Scientist: An exposed beta sheet offers backbone groups that need hydrogen bonds, right beside greasy side chains that shun water. How does a minibinder satisfy both on this DNA-binding protein from the TACK group of archaea?

The target is: MEMTSTSMPAIKSRPITIVEEIPISKTLKFWEGLKEGKIYATKCNKCGRLYFPPSSDCPDCLHSDMQWVELSNEAEIETFTYVVVRPTTFAEYKPYTVAIGKLKEGVKVLAWLTGFKLSQIKVGMRVKLVAKVSQEGNPTYEFVPP

The starting binder is: DYREADTQAKNAKMYIIAEPDEEDPDYMIFDIFVTDKNGKESRYRYRGLVVSEESFFRTLLSIMQEIDKKLQ

Modelled complex:
């Protein structure tokens, strides 16, 4: 077999297979809250820590005595990612931005970032976390201008 | 199809190219070019399962968090 080139000379430090099932869809309270314009987390009744996505158990205390807490809608962007899909064909794709924002309660939220020009987006900027209904009718949440 | 992403984080800037794996198109190869806050450049390479736009975001987030830990 002729090896004219290594088409993918990979420095493989660790293969990572990531399949994330985010449990947000498992809790009825959370989805009902989004429809009402509210974003909920869970708080451990023992240690007081907040968890987002909501958790039915406290992973630090190893019990299930949790309460629902409505999060504030004020966040500071810690990380954002601007994504462009480059097809090998002529199909046109719309760029998008996702971000990690830290709420004043200290929890971090991954959400779409909309309503800004790319040049306006900076680490450390203030945004609002809002519940929305998508074009398909599904409850969701996004970061938007204050 | 491939994807390009520009990521800005507290400790680094990252330029990411994600392409379907030639051997299994349910996977993507993420090629990540990192510039830390001191200007030091590094490169990371990951293979992740991507079967939807949501799984793409979750995979990308997990990779970015892993790299951010290494830079602390």
């Amino acid at each position: 077999m002729e090896m004219t080139s290594t088409s993918m000379p990979a420095i493989k430090s660790r293969p990572i297979t990531i399949v994330e099932e985010i449990p947000i869809s498992k809790t009825l309270k959370f989805w009902e809250g989004l429809k009402e314009g509210k974003i909920y987390a869970t708080k451990c009744n023992k240690c007081g820590r907040l968890y987002f996505p909501p958790s039915s158990d406290c992973p630090d205390c190893l019990h299930s005595d949790m309460q629902w807490v409505e999060l504030s809608n004020e966040a500071e962007i810690e990380t954002f990612t601007y994504v462009v899909v480059r097809p090998t064909t002529f199909a046109e794709y719309k760029p998008y931005t996702v971000a990690i924002g830290k709420l004043k309660e200290g929890v971090k939220v991954l959400a779409w970032l909309t309503g800004f020009k790319l040049s306006q987006i900076k680490v450390g900027m203030r945004v609002k976390l809002v519940a929305k209904v998508s074009q398909e009718g599904n409850p969701t949440y996004e970061f938007v201008p204050p | 199809d491939y994807r390009e992403a520009d990521t800005q984080a507290k400790n680094a800037k990252m330029y990411i190219i994600a392409e379907p794996d030639e051997e299994d198109p349910d996977y993507m190869i993420f090629d990540i070019f990192v510039t830390d806050k001191n200007g030091k450049e590094s490169r990371y390479r990951y293979r992740g399962l991507v079967v939807s736009e949501e799984s793409f975001f979750r995979t990308l987030l997990s990779i970015m968090q892993e790299i951010d830990k290494k830079l602390q």

Colleague: Its first strand pairs with the target's stretch from Phe80 to Arg86, and its helix lies over the target's Val98, Ile100 and Leu110. All structures and outcomes here are predictions, and real binding may differ. Each round alters the best binder so far, the template. Swapped residues are always the binder's, and the partners they touch are the target's.

Scientist: Take arginine in place of Thr7, which hydrogen-bonds to Thr81, with methionine in place of Ala9, which rests on Thr79. How would you categorise the pair?

Colleague: Affinity-reducing, by prediction. The variant finds no reliable placement. Long side chains may fit poorly here, but neither swap can be blamed alone.

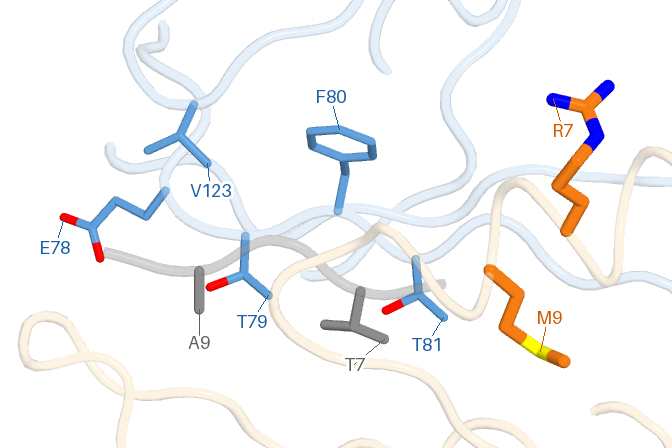
Arginine and methionine in place of Thr7 and Ala9, overlaid on the earlier pose near target Thr79 and Thr81, with old side chains gray, new ones orange and target residues blue. Each close-up shows one of several predicted models, with close polar atoms joined by dashes; the text follows the consensus of the predictions, so the two can differ.

Scientist: Ala5 touches Val83. Does the variant with histidine in place of Ala5 lose affinity?

Colleague: Yes, predicted affinity falls sharply, and no dependable complex forms. A rigid, polar ring probably suits this greasy spot badly.

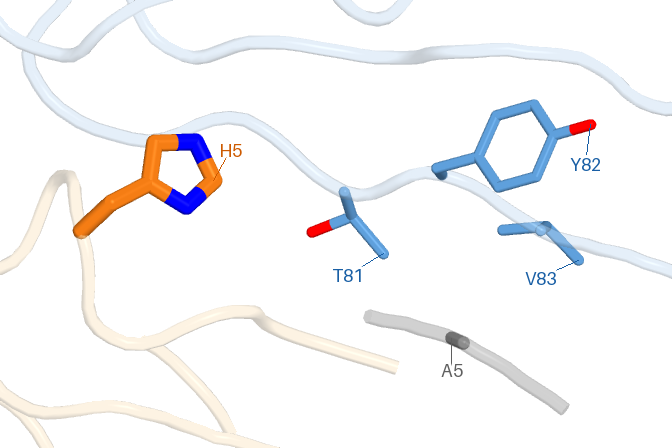
Histidine in place of Ala5, overlaid on the earlier pose near target Thr81, Tyr82 and Val83.

Scientist: Would tyrosine in place of Arg3, which lies against Val85, be a gain or a loss for binding?

Colleague: A predicted loss, so the starting design remains the template. The placement is too uncertain to show why.

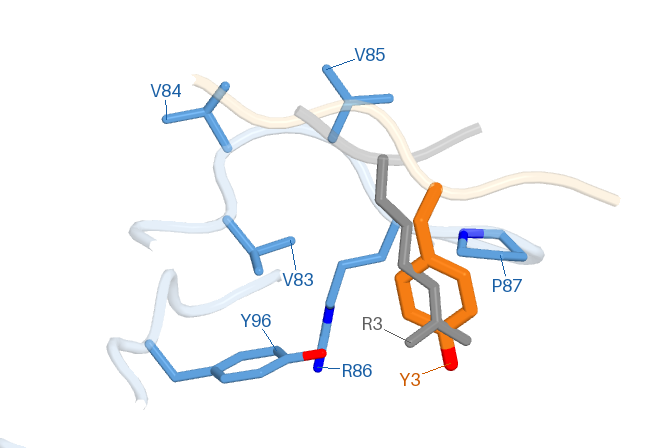
Tyrosine in place of Arg3, near target Val83, Val85 and Tyr96.

Scientist: In the helix, Leu61 contacts Ile100 and Leu110. How do you classify methionine in place of Leu61?

Colleague: As strongly affinity-enhancing in the model, and it enters the template. Met61 keeps those partners and also reaches Thr79, Thr81, Val98 and Ala99. Its flexible, unbranched chain probably follows the sheet's surface better than forked leucine. The binder also shifts, and its Lys10 gains a salt bridge with Glu78.

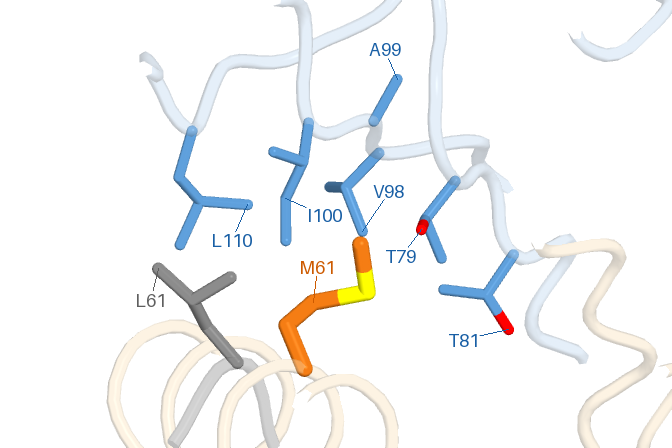
Methionine in place of Leu61, among target Thr79, Thr81, Val98, Ile100 and Leu110.

Scientist: Now take leucine in place of Ala5, beside Val83, and leucine in place of Met61, on that broad patch. Is affinity lost?

Colleague: Yes, modelled affinity drops. Leu5 touches Thr81 and Val83, but Leu61 reaches only Ile100 in a shifted pose. Giving up methionine is the likely cost, so Leu5 itself may be harmless.

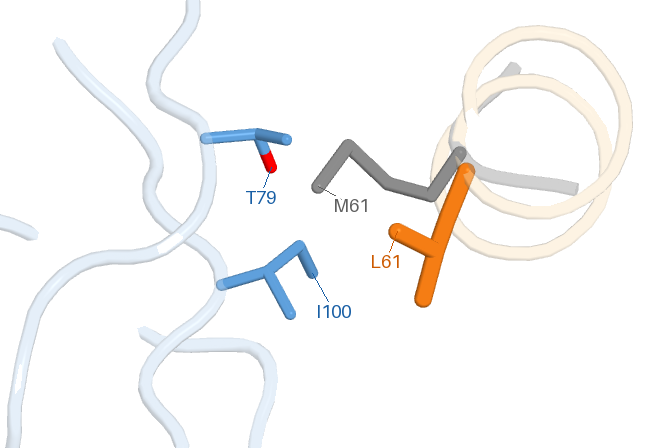
Leucine in place of Met61, near target Thr79 and Ile100.

Scientist: Tyr46 leans on the target's Met1, which Arg47 just grazes. Would valine in place of Tyr46, with tyrosine in place of Arg47, be a gain or a loss?

Colleague: A large predicted loss, with no trustworthy pose. Removing the ring at position 46 may cost contact with the target's N-terminus, though this round cannot separate the swaps.

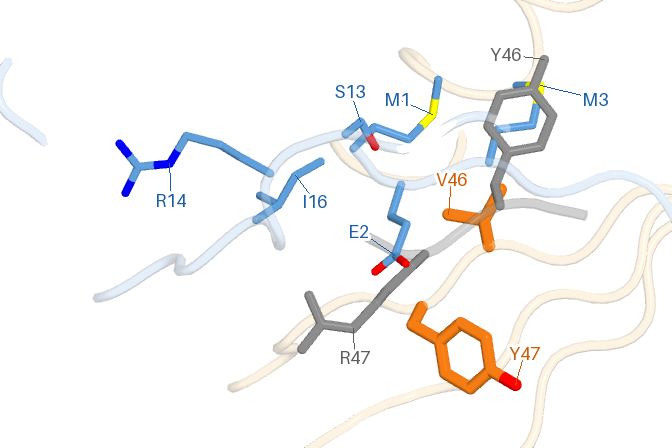
Valine and tyrosine in place of Tyr46 and Arg47, near target Met1 and Met3.

Scientist: Asp1 touches Pro87 and hydrogen-bonds to the Thr88 backbone, while Ala9 meets Thr79. Categorise phenylalanine in place of Asp1 with glutamine in place of Ala9.

Colleague: Strongly affinity-reducing, as computed. The binder has no clear placement, so a lost hydrogen bond or crowding near Thr79 are only possibilities.

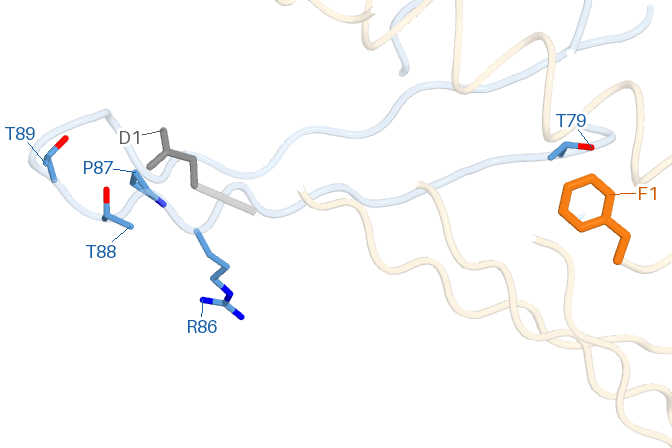
Phenylalanine in place of Asp1, overlaid on the earlier pose near target Pro87 and Thr88.

Scientist: Does leucine in place of Asp1 alone, at that same target loop, lose affinity?

Colleague: No, predicted affinity is about preserved, and the template stands. Leu1 finds Val85, Phe90 and Tyr93, but the binder moves and its Lys10 leaves Glu78. New hydrophobic contact may just offset the lost polar bonds.

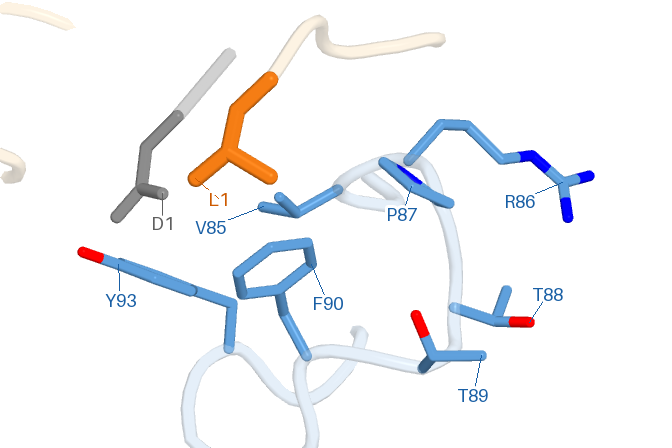
Leucine in place of Asp1, near target Val85, Phe90 and Tyr93.

Scientist: Asp6 makes backbone hydrogen bonds with Thr81 and Tyr82, and Phe57 sits among Tyr96, Val98, Leu110 and Trp112. Is tyrosine in place of Asp6, with threonine in place of Phe57, a gain or a loss?

Colleague: A predicted gain, and both join the template. Tyr6 keeps the backbone pairing with Tyr82 and now rests against that residue too. Thr57 touches just Val98 and Leu110. The added ring may help, or the smaller helix residue may let the binder settle differently, but neither is tested alone.

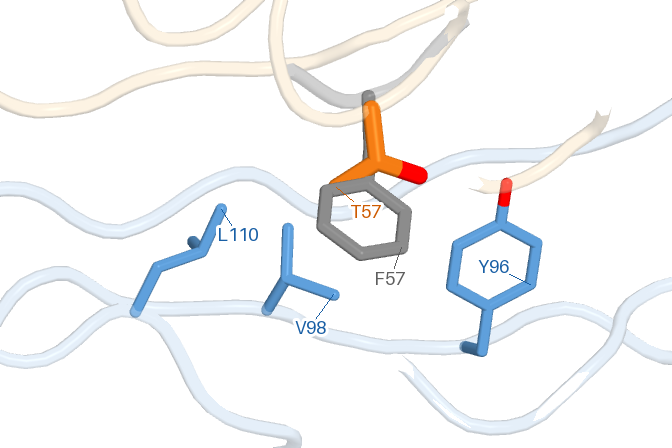
Threonine in place of Phe57, near target Tyr96, Val98 and Leu110.

Scientist: Ala9 still rests on Thr79. Which category fits tyrosine in place of Ala9?

Colleague: Strongly affinity-reducing in the prediction. Tyr9 still meets Thr79, but the binder shifts: its Lys10 loses the Glu78 salt bridge, its Met61 loses Ala99, and its Gln65 loses Ile100. Position 9 seems short of room, which fits the methionine and glutamine variants too.

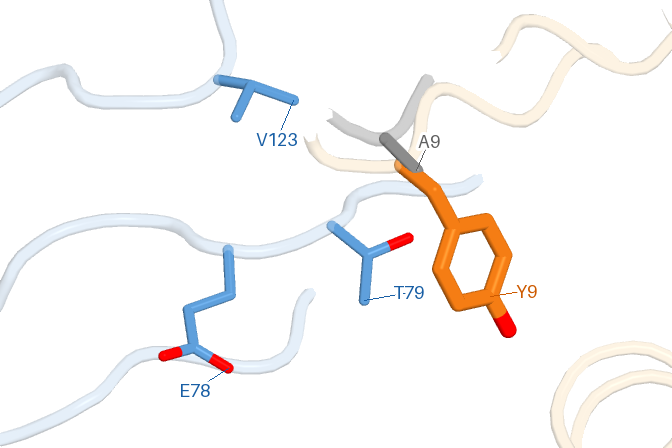
Tyrosine in place of Ala9, near target Glu78, Thr79 and Val123.

Scientist: Tyr46 now contacts Met1 and Met3. Does valine in place of Tyr46, by itself, lose affinity?

Colleague: Yes, a great deal of computed affinity. Val46 makes no lasting contact with the target. It is probably too short to reach the methionines, whose sulfur-bearing chains sit well against aromatic rings.

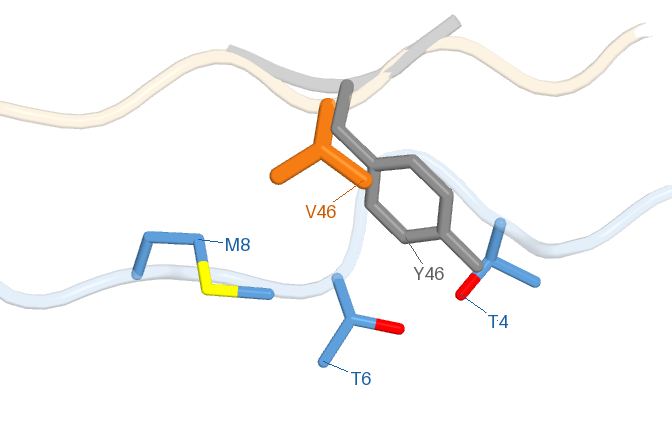
Valine in place of Tyr46, with target Thr4, Thr6 and Met8.

Scientist: Glu4 pairs with the Val84 backbone and forms a salt bridge with Arg86. Would tyrosine in place of Glu4 help or hurt binding?

Colleague: It is expected to hurt badly. Tyr4 keeps the backbone bond and still touches Arg86, but a neutral ring cannot form the salt bridge. That suggests the negative charge matters here.

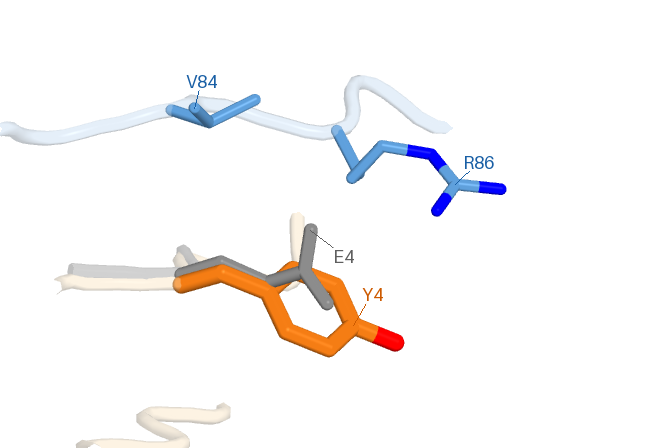
Tyrosine in place of Glu4, near target Val84 and Arg86.

Scientist: Tyr2 pairs with the backbone of Arg86 and lies against that residue, while Gln65 touches Ile100. Classify isoleucine in place of Tyr2 with glycine in place of Gln65.

Colleague: Strongly affinity-reducing, the model says. Ile2 retains only the backbone bond, Gly65 has no stable partner, and the binder's Lys10 parts from Glu78. Both swaps remove contact, and glycine may also loosen the helix, so either could be responsible.

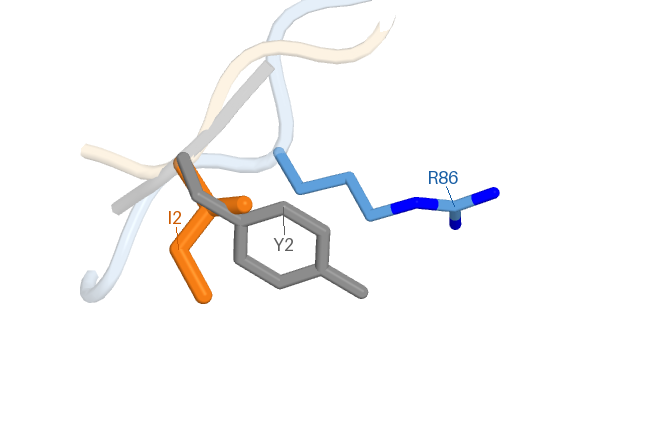
Isoleucine in place of Tyr2, beside target Arg86.

Scientist: Leu49 only brushes Ser5, Ser7 and Met8, and Gln65 is against Ile100. Is affinity lost with arginine in place of Leu49 and glutamate in place of Gln65?

Colleague: No, modelled affinity holds about level, and neither swap is kept. Arg49 finds no regular partner. Glu65 still touches Ile100 and gains a salt bridge with Lys108, but sits near the negative Glu78, so attraction and repulsion may cancel.

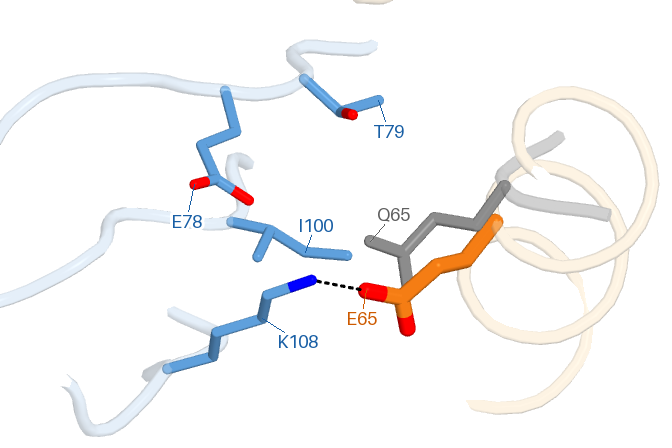
Glutamate in place of Gln65, near target Glu78, Ile100 and Lys108.

Scientist: Glu53 touches Pro15 and hydrogen-bonds to Tyr96, whereas Met64 has no consistent contact. Is histidine in place of Glu53, with valine in place of Met64, a gain or a loss?

Colleague: A computed gain, and the template takes both. His53 nestles against Tyr93 and Tyr96, while Val64 skims Thr79 and Thr81. A ring plausibly suits those tyrosines, but the pose shifts too, and the credit cannot be assigned to either swap.

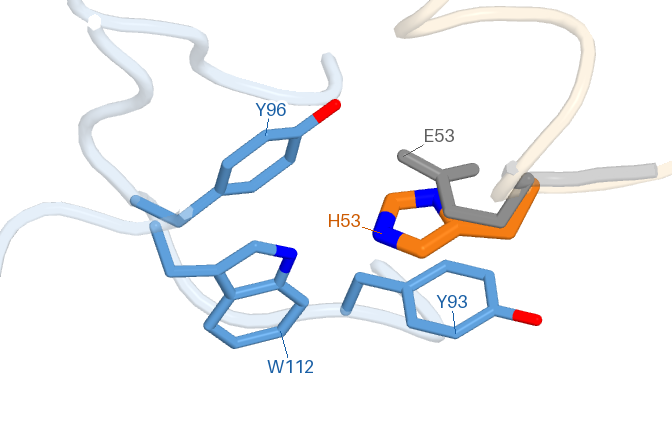
Histidine in place of Glu53, near target Tyr93, Tyr96 and Trp112.

Scientist: In this template, Leu49 has no persistent contact. How would you categorise methionine in place of Leu49?

Colleague: Affinity-neutral by prediction, so leucine stays. Met49 doesn't engage the target either, which probably explains why so little changes.

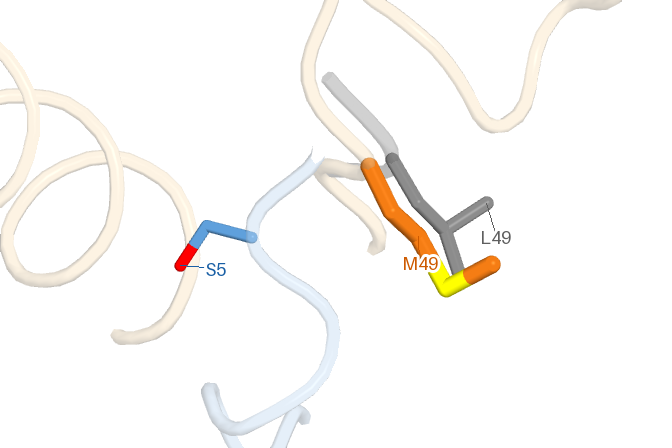
Methionine in place of Leu49, with target Ser5.

Scientist: Consider tryptophan in place of the unengaged Leu49, and tyrosine in place of His53, which meets Tyr93 and Tyr96. Does that variant lose affinity?

Colleague: No, expected affinity is much the same, and the template is unchanged. Trp49 gains no firm contact, while Tyr53 keeps Tyr93 and trades Tyr96 for Val85. Either ring seems acceptable at position 53.

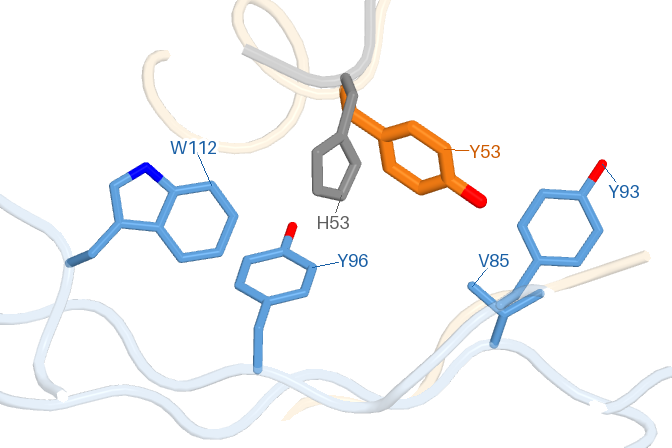
Tyrosine in place of His53, near target Val85, Tyr93 and Tyr96.

Scientist: Lys10 lies against Glu78, and Phe56 lightly touches Val83 and Tyr96. Would arginine in place of Lys10, with tyrosine in place of Phe56, be a gain or a loss?

Colleague: Neither one, as predicted, so they are not carried forward. Arg10 touches Glu78 and Tyr56 rests on Val83. Keeping the positive charge and the aromatic ring probably leaves the chemistry much as it is.

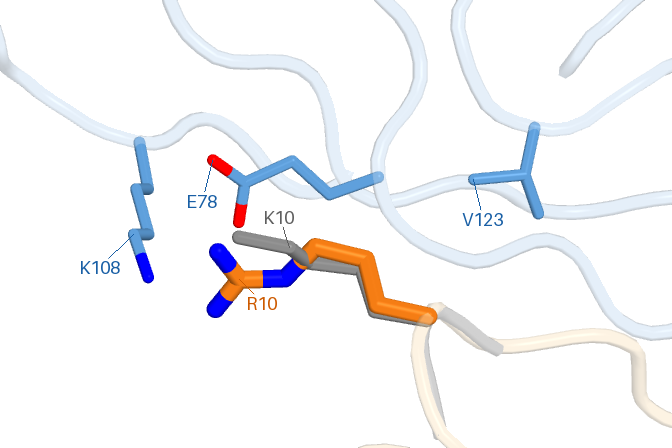
Arginine in place of Lys10, near target Glu78, Lys108 and Val123.

Scientist: Which design comes out best overall?

Colleague: The template carrying Tyr6, His53, Thr57, Met61 and Val64, which is predicted to bind far better than the start and has a confidently modelled interface.

Its sequence is: DYREAYTQAKNAKMYIIAEPDEEDPDYMIFDIFVTDKNGKESRYRYRGLVVSHESFTRTLMSIVQEIDKKLQ

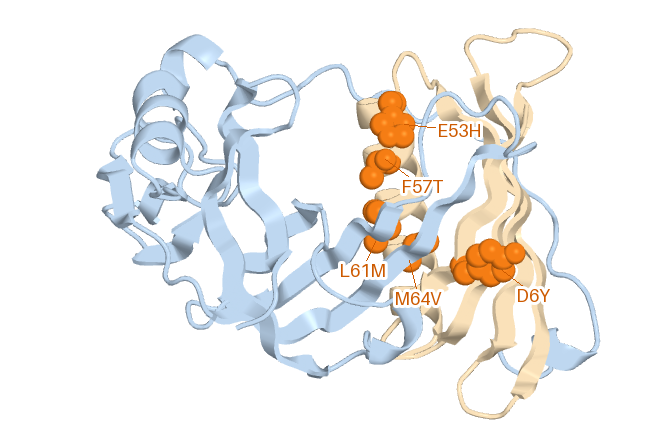
The whole final complex, with the target pale blue, the binder pale orange and side chains that differ from the start as orange spheres.

Scientist: So what does this target want from a binder?

Colleague: The predictions favor a strand whose positions 2, 4, 6 and 8 pair with the backbones of the target's Arg86, Val84, Tyr82 and Phe80. Along it, they favor a negative charge at 4 for Arg86, arginine at 3 over Val85, and a small residue at 9 beside Thr79. Tyrosines at 2 and 6 and threonine at 7 also look useful, though the evidence comes from paired swaps.

In the binder's helix, the clearest preference is flexible, hydrophobic methionine at 61, spread across the patch around Val98, Ile100 and Leu110. A ring at 53 against Tyr93, threonine at 57 and valine at 64 accompany predicted gains, again only in pairs. Outside the helix, tyrosine is favored at 46, while position 49 tolerates varied side chains and position 1 accepts leucine.

The predictions argue against histidine at 5, bulk at 9, tyrosine at 3 or 4, valine at 46 and a return to leucine at 61.